# Fitting a nanobody to a MarR family regulator

How does a binder cover a surface where nonpolar side chains lie beside acidic and basic ones? It must bury the former without leaving the latter short of partners. That problem arises here on a MarR family winged helix-turn-helix transcriptional regulator from an unclassified Paenibacillus.

Target sequence: MAKEMGQVFSSSVKTSCTKLEILCHIHSRTEMNQLELQTLLGVDAAAVTRHLRDLKEQQLIFSRKNENDKRNIIVALTPQGESELTELTRRKELFLDKMTRDFSDEELKVMTSFIARISSNLK

Starting nanobody: QVQLQESGGGLVQAGGSLRLSCAASGNTFNIVIMGWYRQAPGKEREFVAGILRDGSTSYADSVKGRFTISRDNAKNTVYLQMNSLKPEDTAVYYCAVVNGPRSNPYETNAYWGQGTQVTVSS

All structures and effects on binding come from prediction, and none is measured. Residues are numbered sequentially along each chain, with no antibody numbering scheme. Each variant is compared with the parent sequence, the best design up to that point.

## D54Y

Problem: Which direction does predicted binding move with D54Y?

Solution: Sharply downward. The binder's Asp54, in CDR2, forms a salt bridge with target Arg64. With tyrosine there, no reliable pose emerges. The charge pair is gone, but the bulky ring may also fit this pose poorly.

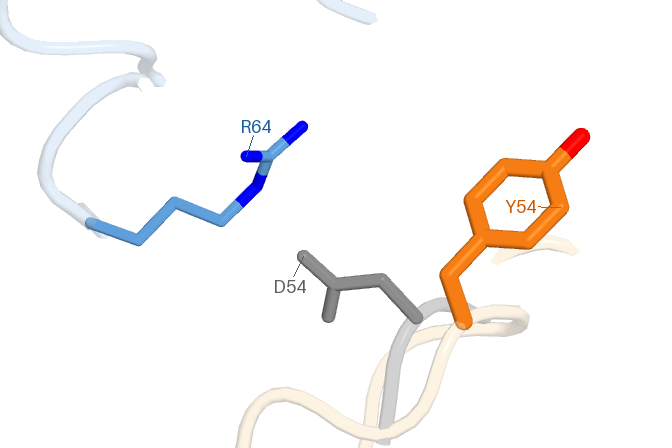
D54Y near target Arg64, with the old side chain gray, the new one orange and target residues blue. These views use one predicted model apiece and draw its polar contacts as dashes; the text goes by what most predictions agree on, which may be fewer bonds.

## V32H

Problem: In your opinion, does V32H push predicted affinity up or down?

Solution: Down. The binder's Val32, in CDR1, rests against target loop residues Thr30 and Glu31. Histidine leaves the pose uncertain, perhaps because a larger, polar ring cannot reproduce that compact fit.

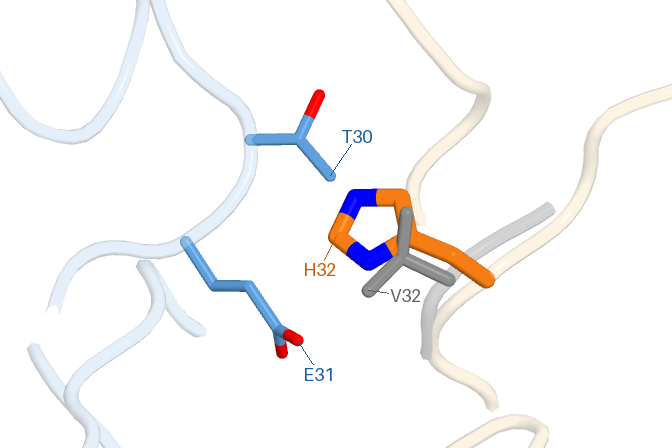
V32H with target Thr30 and Glu31.

## T108S

Problem: If T108S were made, would modelled binding suffer?

Solution: No, it would improve greatly, and this variant becomes the parent sequence. The binder's Thr108, in CDR3, grazes target Glu82, Ser83 and Thr86; serine grazes His27, Glu82 and Thr86.

Binder Val98 trades target Glu82 for Thr78, a backbone hydrogen bond to target His27 passes from binder Arg102 to Pro105, and the binder's Asp54 salt bridge disappears. Removing a methyl group may let CDR3 settle, but these contacts do not explain so large a gain.

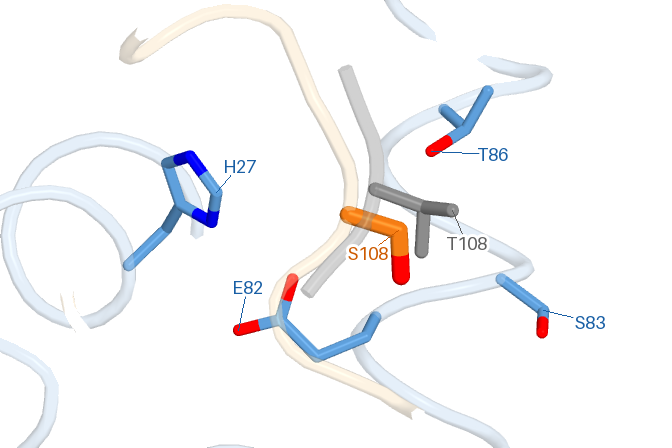
T108S with target His27, Glu82, Ser83 and Thr86.

## G100R

Problem: Is G100R predicted to be affinity-enhancing, affinity-reducing or affinity-neutral?

Solution: Strongly affinity-reducing. The binder's Gly100, in CDR3, only brushes target Thr30, and arginine yields no dependable pose. The long side chain may lack room as this parent sequence sits on the target.

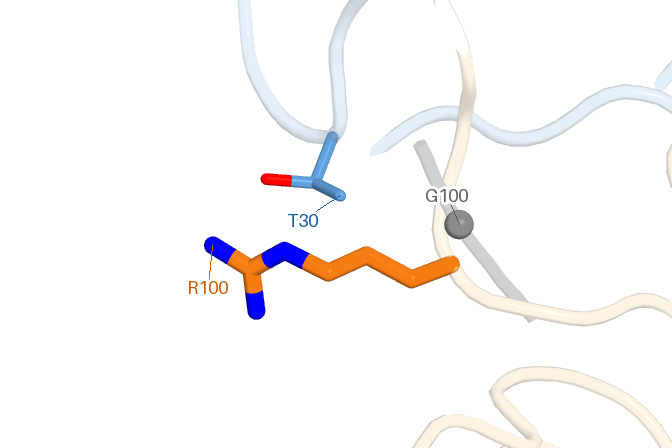
G100R with target Thr30.

## S58G+G100R+A110V

Problem: Is the nanobody expected to bind better or worse after S58G+G100R+A110V?

Solution: Better, and all three mutations are carried forward. The pose shifts, and binder Arg100 now hydrogen-bonds to target His27 and forms a salt bridge with Glu82. In CDR3, Val110 keeps alanine's packing on target Pro79 and Glu82 and adds Ser83. In CDR2, Gly58 gives up serine's packing on target Phe62.

The binder's framework gains hydrogen bonds, from Tyr37 to target Thr78 and from the Phe47 backbone to target Gln59, while CDR1 loses packing on target Thr30, Phe62 and Ala76. Since G100R alone does badly, arginine seems to need one or both companions, and no single mutation earns the credit.

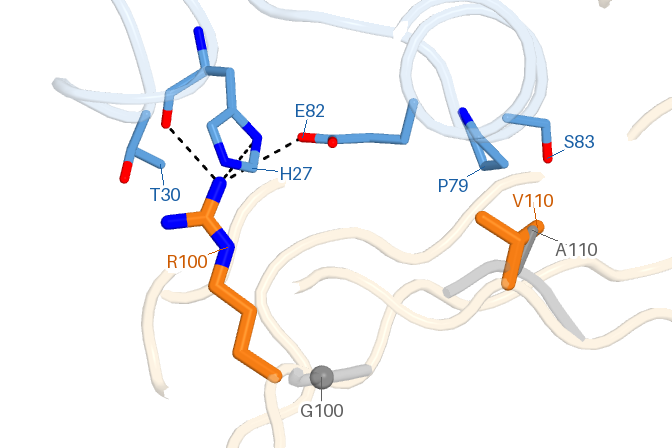
A110V and G100R with target His27, Thr30, Pro79, Glu82 and Ser83, the old binder laid onto the new pose.

## S56A

Problem: Say we engineer S56A into the binder. Gain, loss or no real change in predicted binding?

Solution: No real change, so the parent sequence stays. The binder's Ser56, in CDR2, hydrogen-bonds to target Arg64, whereas alanine merely skims Glu31 and Arg64. The bond probably adds little, as water can replace it.

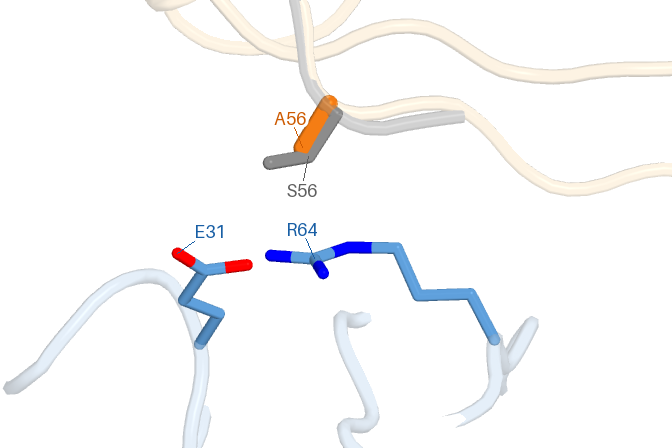
S56A with target Glu31 and Arg64.

## L52F+G58E+V98I

Problem: Which way does computed binding move with L52F+G58E+V98I?

Solution: Far downward, with no trustworthy pose. In the parent sequence, Leu52 of CDR2 nestles against target Thr30, Glu31, Phe62 and Ala76, Gly58 lies near Phe62, and Val98 presses on Pro79 and Glu82. Every mutation adds bulk, so crowding is plausible, but the culprit cannot be singled out.

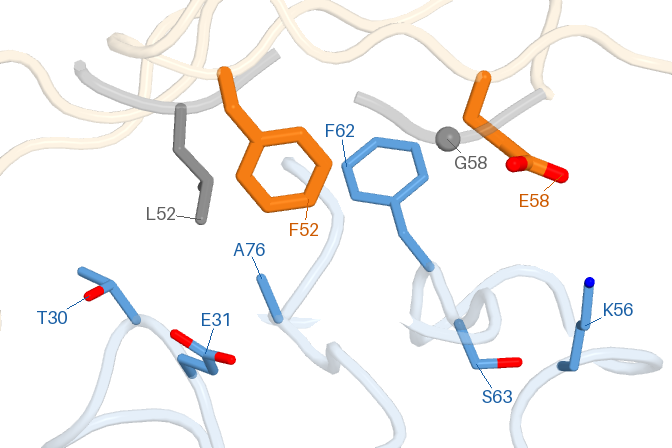
L52F and G58E with target Thr30, Glu31, Lys56, Phe62, Ser63 and Ala76.

## I51Y

Problem: Would you expect I51Y to push modelled affinity up or down?

Solution: Down, by a lot. The binder's Ile51, in CDR2, hardly reaches target Phe62, and tyrosine makes no lasting target contact. The contacts do not account for the drop; the ring may disturb the nanobody's own packing.

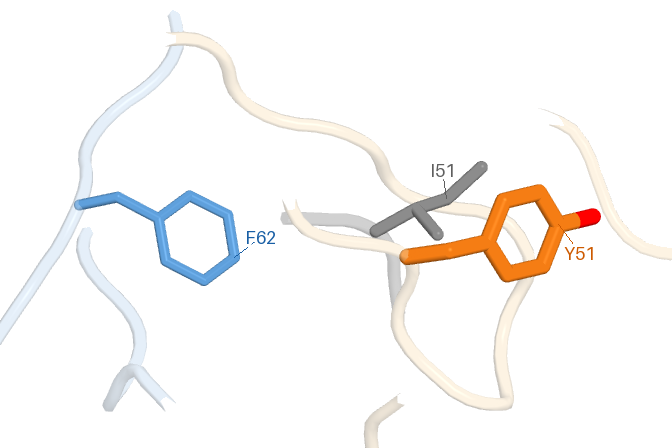
I51Y with target Phe62.

## S56A+T57V

Problem: Would predicted binding suffer under S56A+T57V?

Solution: No, it would hold steady, and the parent sequence stays. Binder Ala56 replaces serine's hydrogen bond to target Arg64 with packing. Val57 in CDR2, like the similarly shaped threonine, only skirts target Phe62 and Arg64. Neither hydroxyl seems essential.

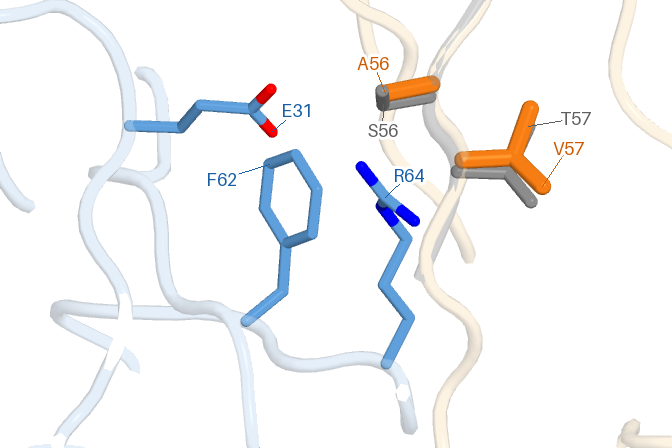
S56A and T57V with target Glu31, Phe62 and Arg64.

## I33L+Y59W

Problem: Categorise the predicted effect of I33L+Y59W: affinity-enhancing, affinity-reducing or affinity-neutral.

Solution: Affinity-reducing. The binder's Ile33, in CDR1, lies against target Leu77, Pro79 and Glu82; leucine meets Phe62, Thr78 and Pro79 instead. In CDR2, Trp59 loses tyrosine's faint contact with target Ser63. Binder Phe47 and Leu52 also lose packing on target Gln59 and Phe62, respectively. Leucine's different branching may unsettle these neighbours, though tryptophan could contribute.

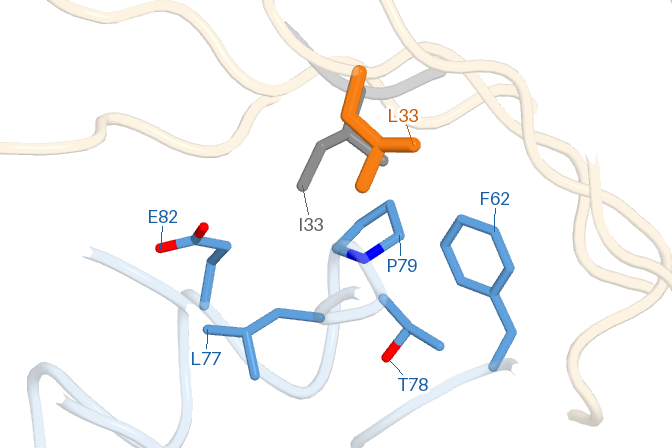
I33L with target Phe62, Leu77, Thr78, Pro79 and Glu82.

## Y59L

Problem: After Y59L, is computed binding better or worse?

Solution: Neither; it stays similar, and the parent sequence is kept. Tyrosine and leucine at binder position 59 both just brush target Ser63, so this peripheral spot apparently needs no aromatic ring.

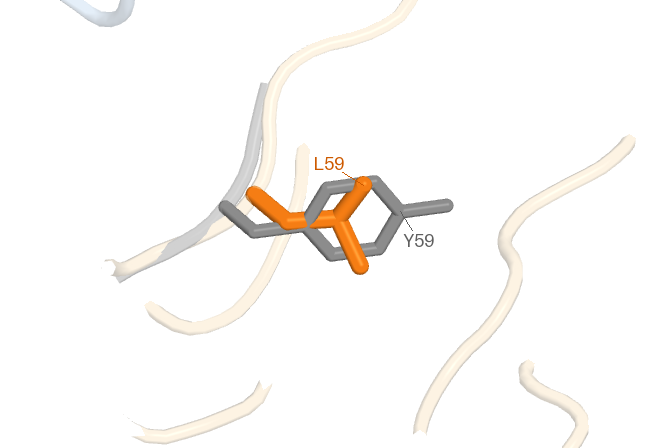
Y59L, with no target residue close enough to be drawn.

## I33Y+G58Y+Y59L

Problem: Suppose we introduce I33Y+G58Y+Y59L. Does predicted binding show a gain, a loss or no real change?

Solution: A loss. Unlike glycine, binder Tyr58 hydrogen-bonds to target Glu31 and Arg64 and packs along the neighbouring strands. However, Tyr33 exchanges isoleucine's contacts with target Leu77 and Glu82 for Phe62, and Leu59 drifts out of contact.

Binder Tyr37 gains a hydrogen bond to target Gln80, but the framework's bonds to Thr78, Gln59 and the Gln80 backbone break. Y59L alone is neutral, which suggests that one or both new tyrosines displace the framework.

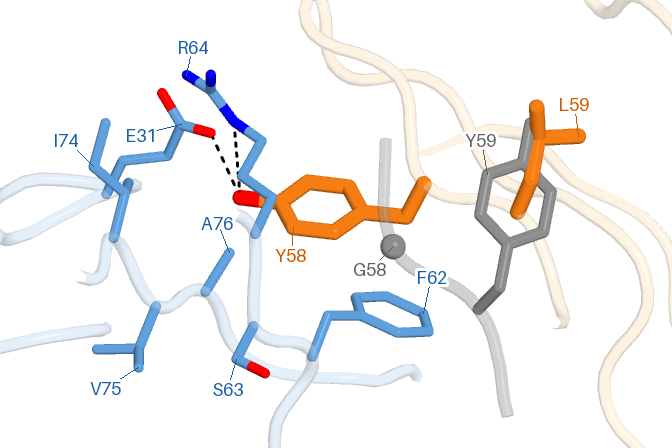
G58Y and Y59L with target Glu31, Phe62, Ser63, Arg64, Ile74, Val75 and Ala76.

## G50M+A96W

Problem: In which direction does G50M+A96W send modelled binding?

Solution: Steeply downward, leaving no credible pose. The binder's Gly50, in CDR2, lies just by target Phe62, and Ala96, at the base of CDR3, touches target Pro79. Either large replacement could hold the surfaces apart.

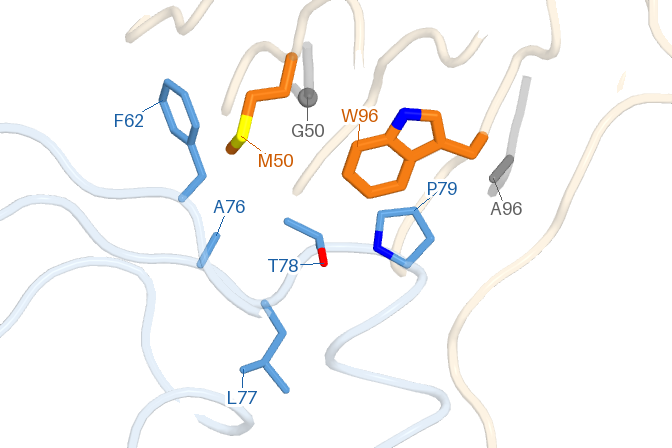
A96W and G50M with target Phe62, Ala76, Leu77, Thr78 and Pro79.

## I33T+S56D+V110A

Problem: What is your view: does I33T+S56D+V110A raise or lower predicted affinity?

Solution: It lowers it. Binder Thr33 and Ala110 retain only target Pro79, both losing Glu82. Asp56 turns serine's hydrogen bond with target Arg64 into a salt bridge, but sits near the like-charged target Glu31.

Binder Trp112 gains packing on target Gln80, while Ser108 lets go of target Glu82 and Tyr106 of His27. Thinner packing and repulsion may both contribute.

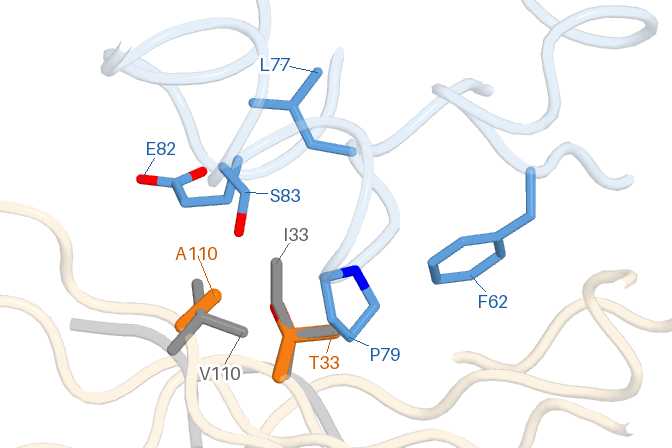
I33T and V110A with target Phe62, Leu77, Pro79, Glu82 and Ser83.

## G58P+S108Y

Problem: If G58P+S108Y were made, would computed binding suffer?

Solution: Yes, severely, and no firm pose is found. In the parent sequence, Ser108 hydrogen-bonds to and packs against target Glu82, where tyrosine is probably too large. Proline might also strain the binder's backbone at position 58, beside target Phe62.

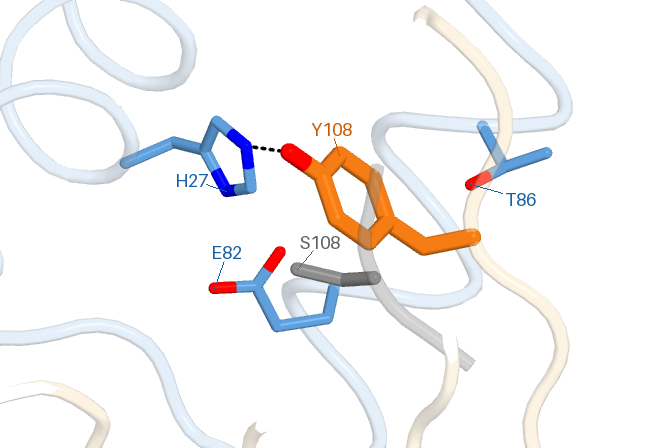
S108Y with target His27, Glu82 and Thr86.

## D54K+T57A

Problem: In the prediction, is D54K+T57A affinity-enhancing, affinity-reducing or affinity-neutral?

Solution: Affinity-enhancing, and the variant becomes the parent sequence. In the shifted pose, binder Asp54 sits close to target Glu31, acid beside acid. Lysine makes no stable target contact, and Ala57 grazes target Phe62, Ser63 and Arg64 as threonine does. Relief of repulsion is a reasonable inference, although neither mutation is tested alone.

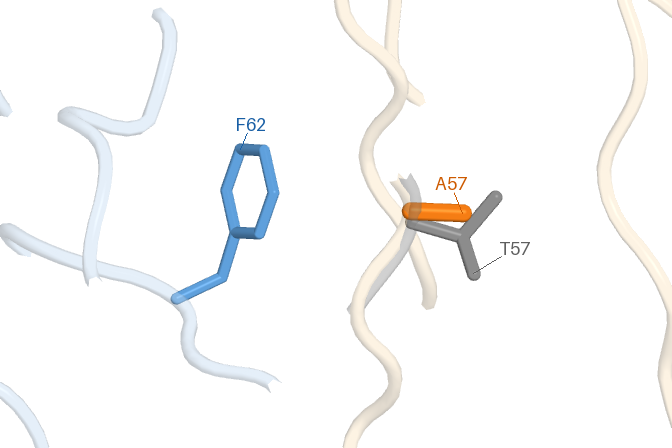
T57A with target Phe62.

## A96E

Problem: Is the nanobody predicted to bind better or worse after A96E?

Solution: Much worse. Glutamate at binder position 96 still packs on target Pro79, as alanine does, but binder Ser108 loses its packing on target Glu82. A larger, charged side chain probably suits the nonpolar proline ring poorly.

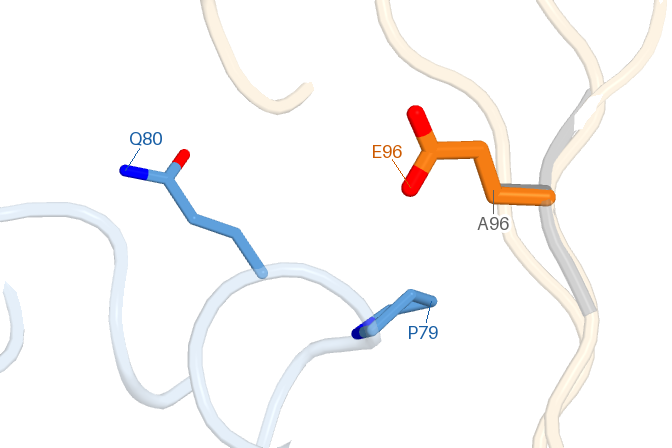
A96E with target Pro79 and Gln80.

## What this target wants

The best design carries D54K+T57A+S58G+G100R+T108S+A110V. It is predicted to bind far better than the starting nanobody, with a confidently modelled interface.

Final sequence: QVQLQESGGGLVQAGGSLRLSCAASGNTFNIVIMGWYRQAPGKEREFVAGILRKGSAGYADSVKGRFTISRDNAKNTVYLQMNSLKPEDTAVYYCAVVNRPRSNPYESNVYWGQGTQVTVSS

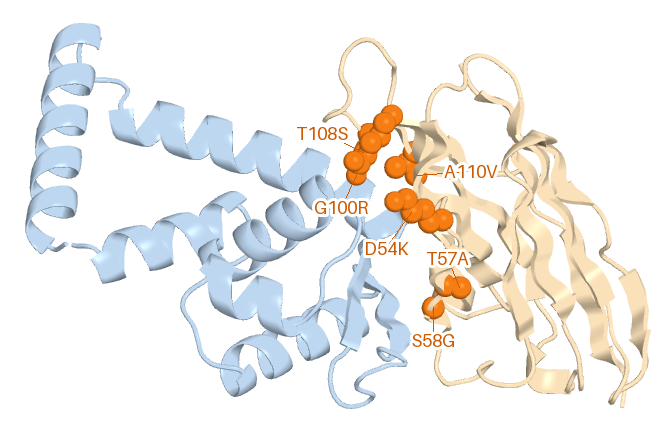
The final complex, with the target pale blue, the binder pale orange and side chains that differ from the start as orange spheres.

The predictions favor close nonpolar packing around target Pro79, supplied by binder Ile33, Tyr37, Val98, Val110 and a small Ala96. Binder Phe47 and Leu52 cover target Phe62. The polar partners of target His27 and Glu82 come from CDR3: the Tyr106 backbone, a small Ser108, and Arg100, which is favored only in the company of Gly58 and Val110.

Binder positions 56, 57 and 59 tolerate modest substitutions. The predictions argue against acids near target Glu31 or Pro79, and against variants that add bulk at binder positions 32, 50, 51, 52, 58, 96 or 108, though several of these are tested only in combination. Above all, they favor preserving the existing fit, since new contacts at one position can come with losses elsewhere.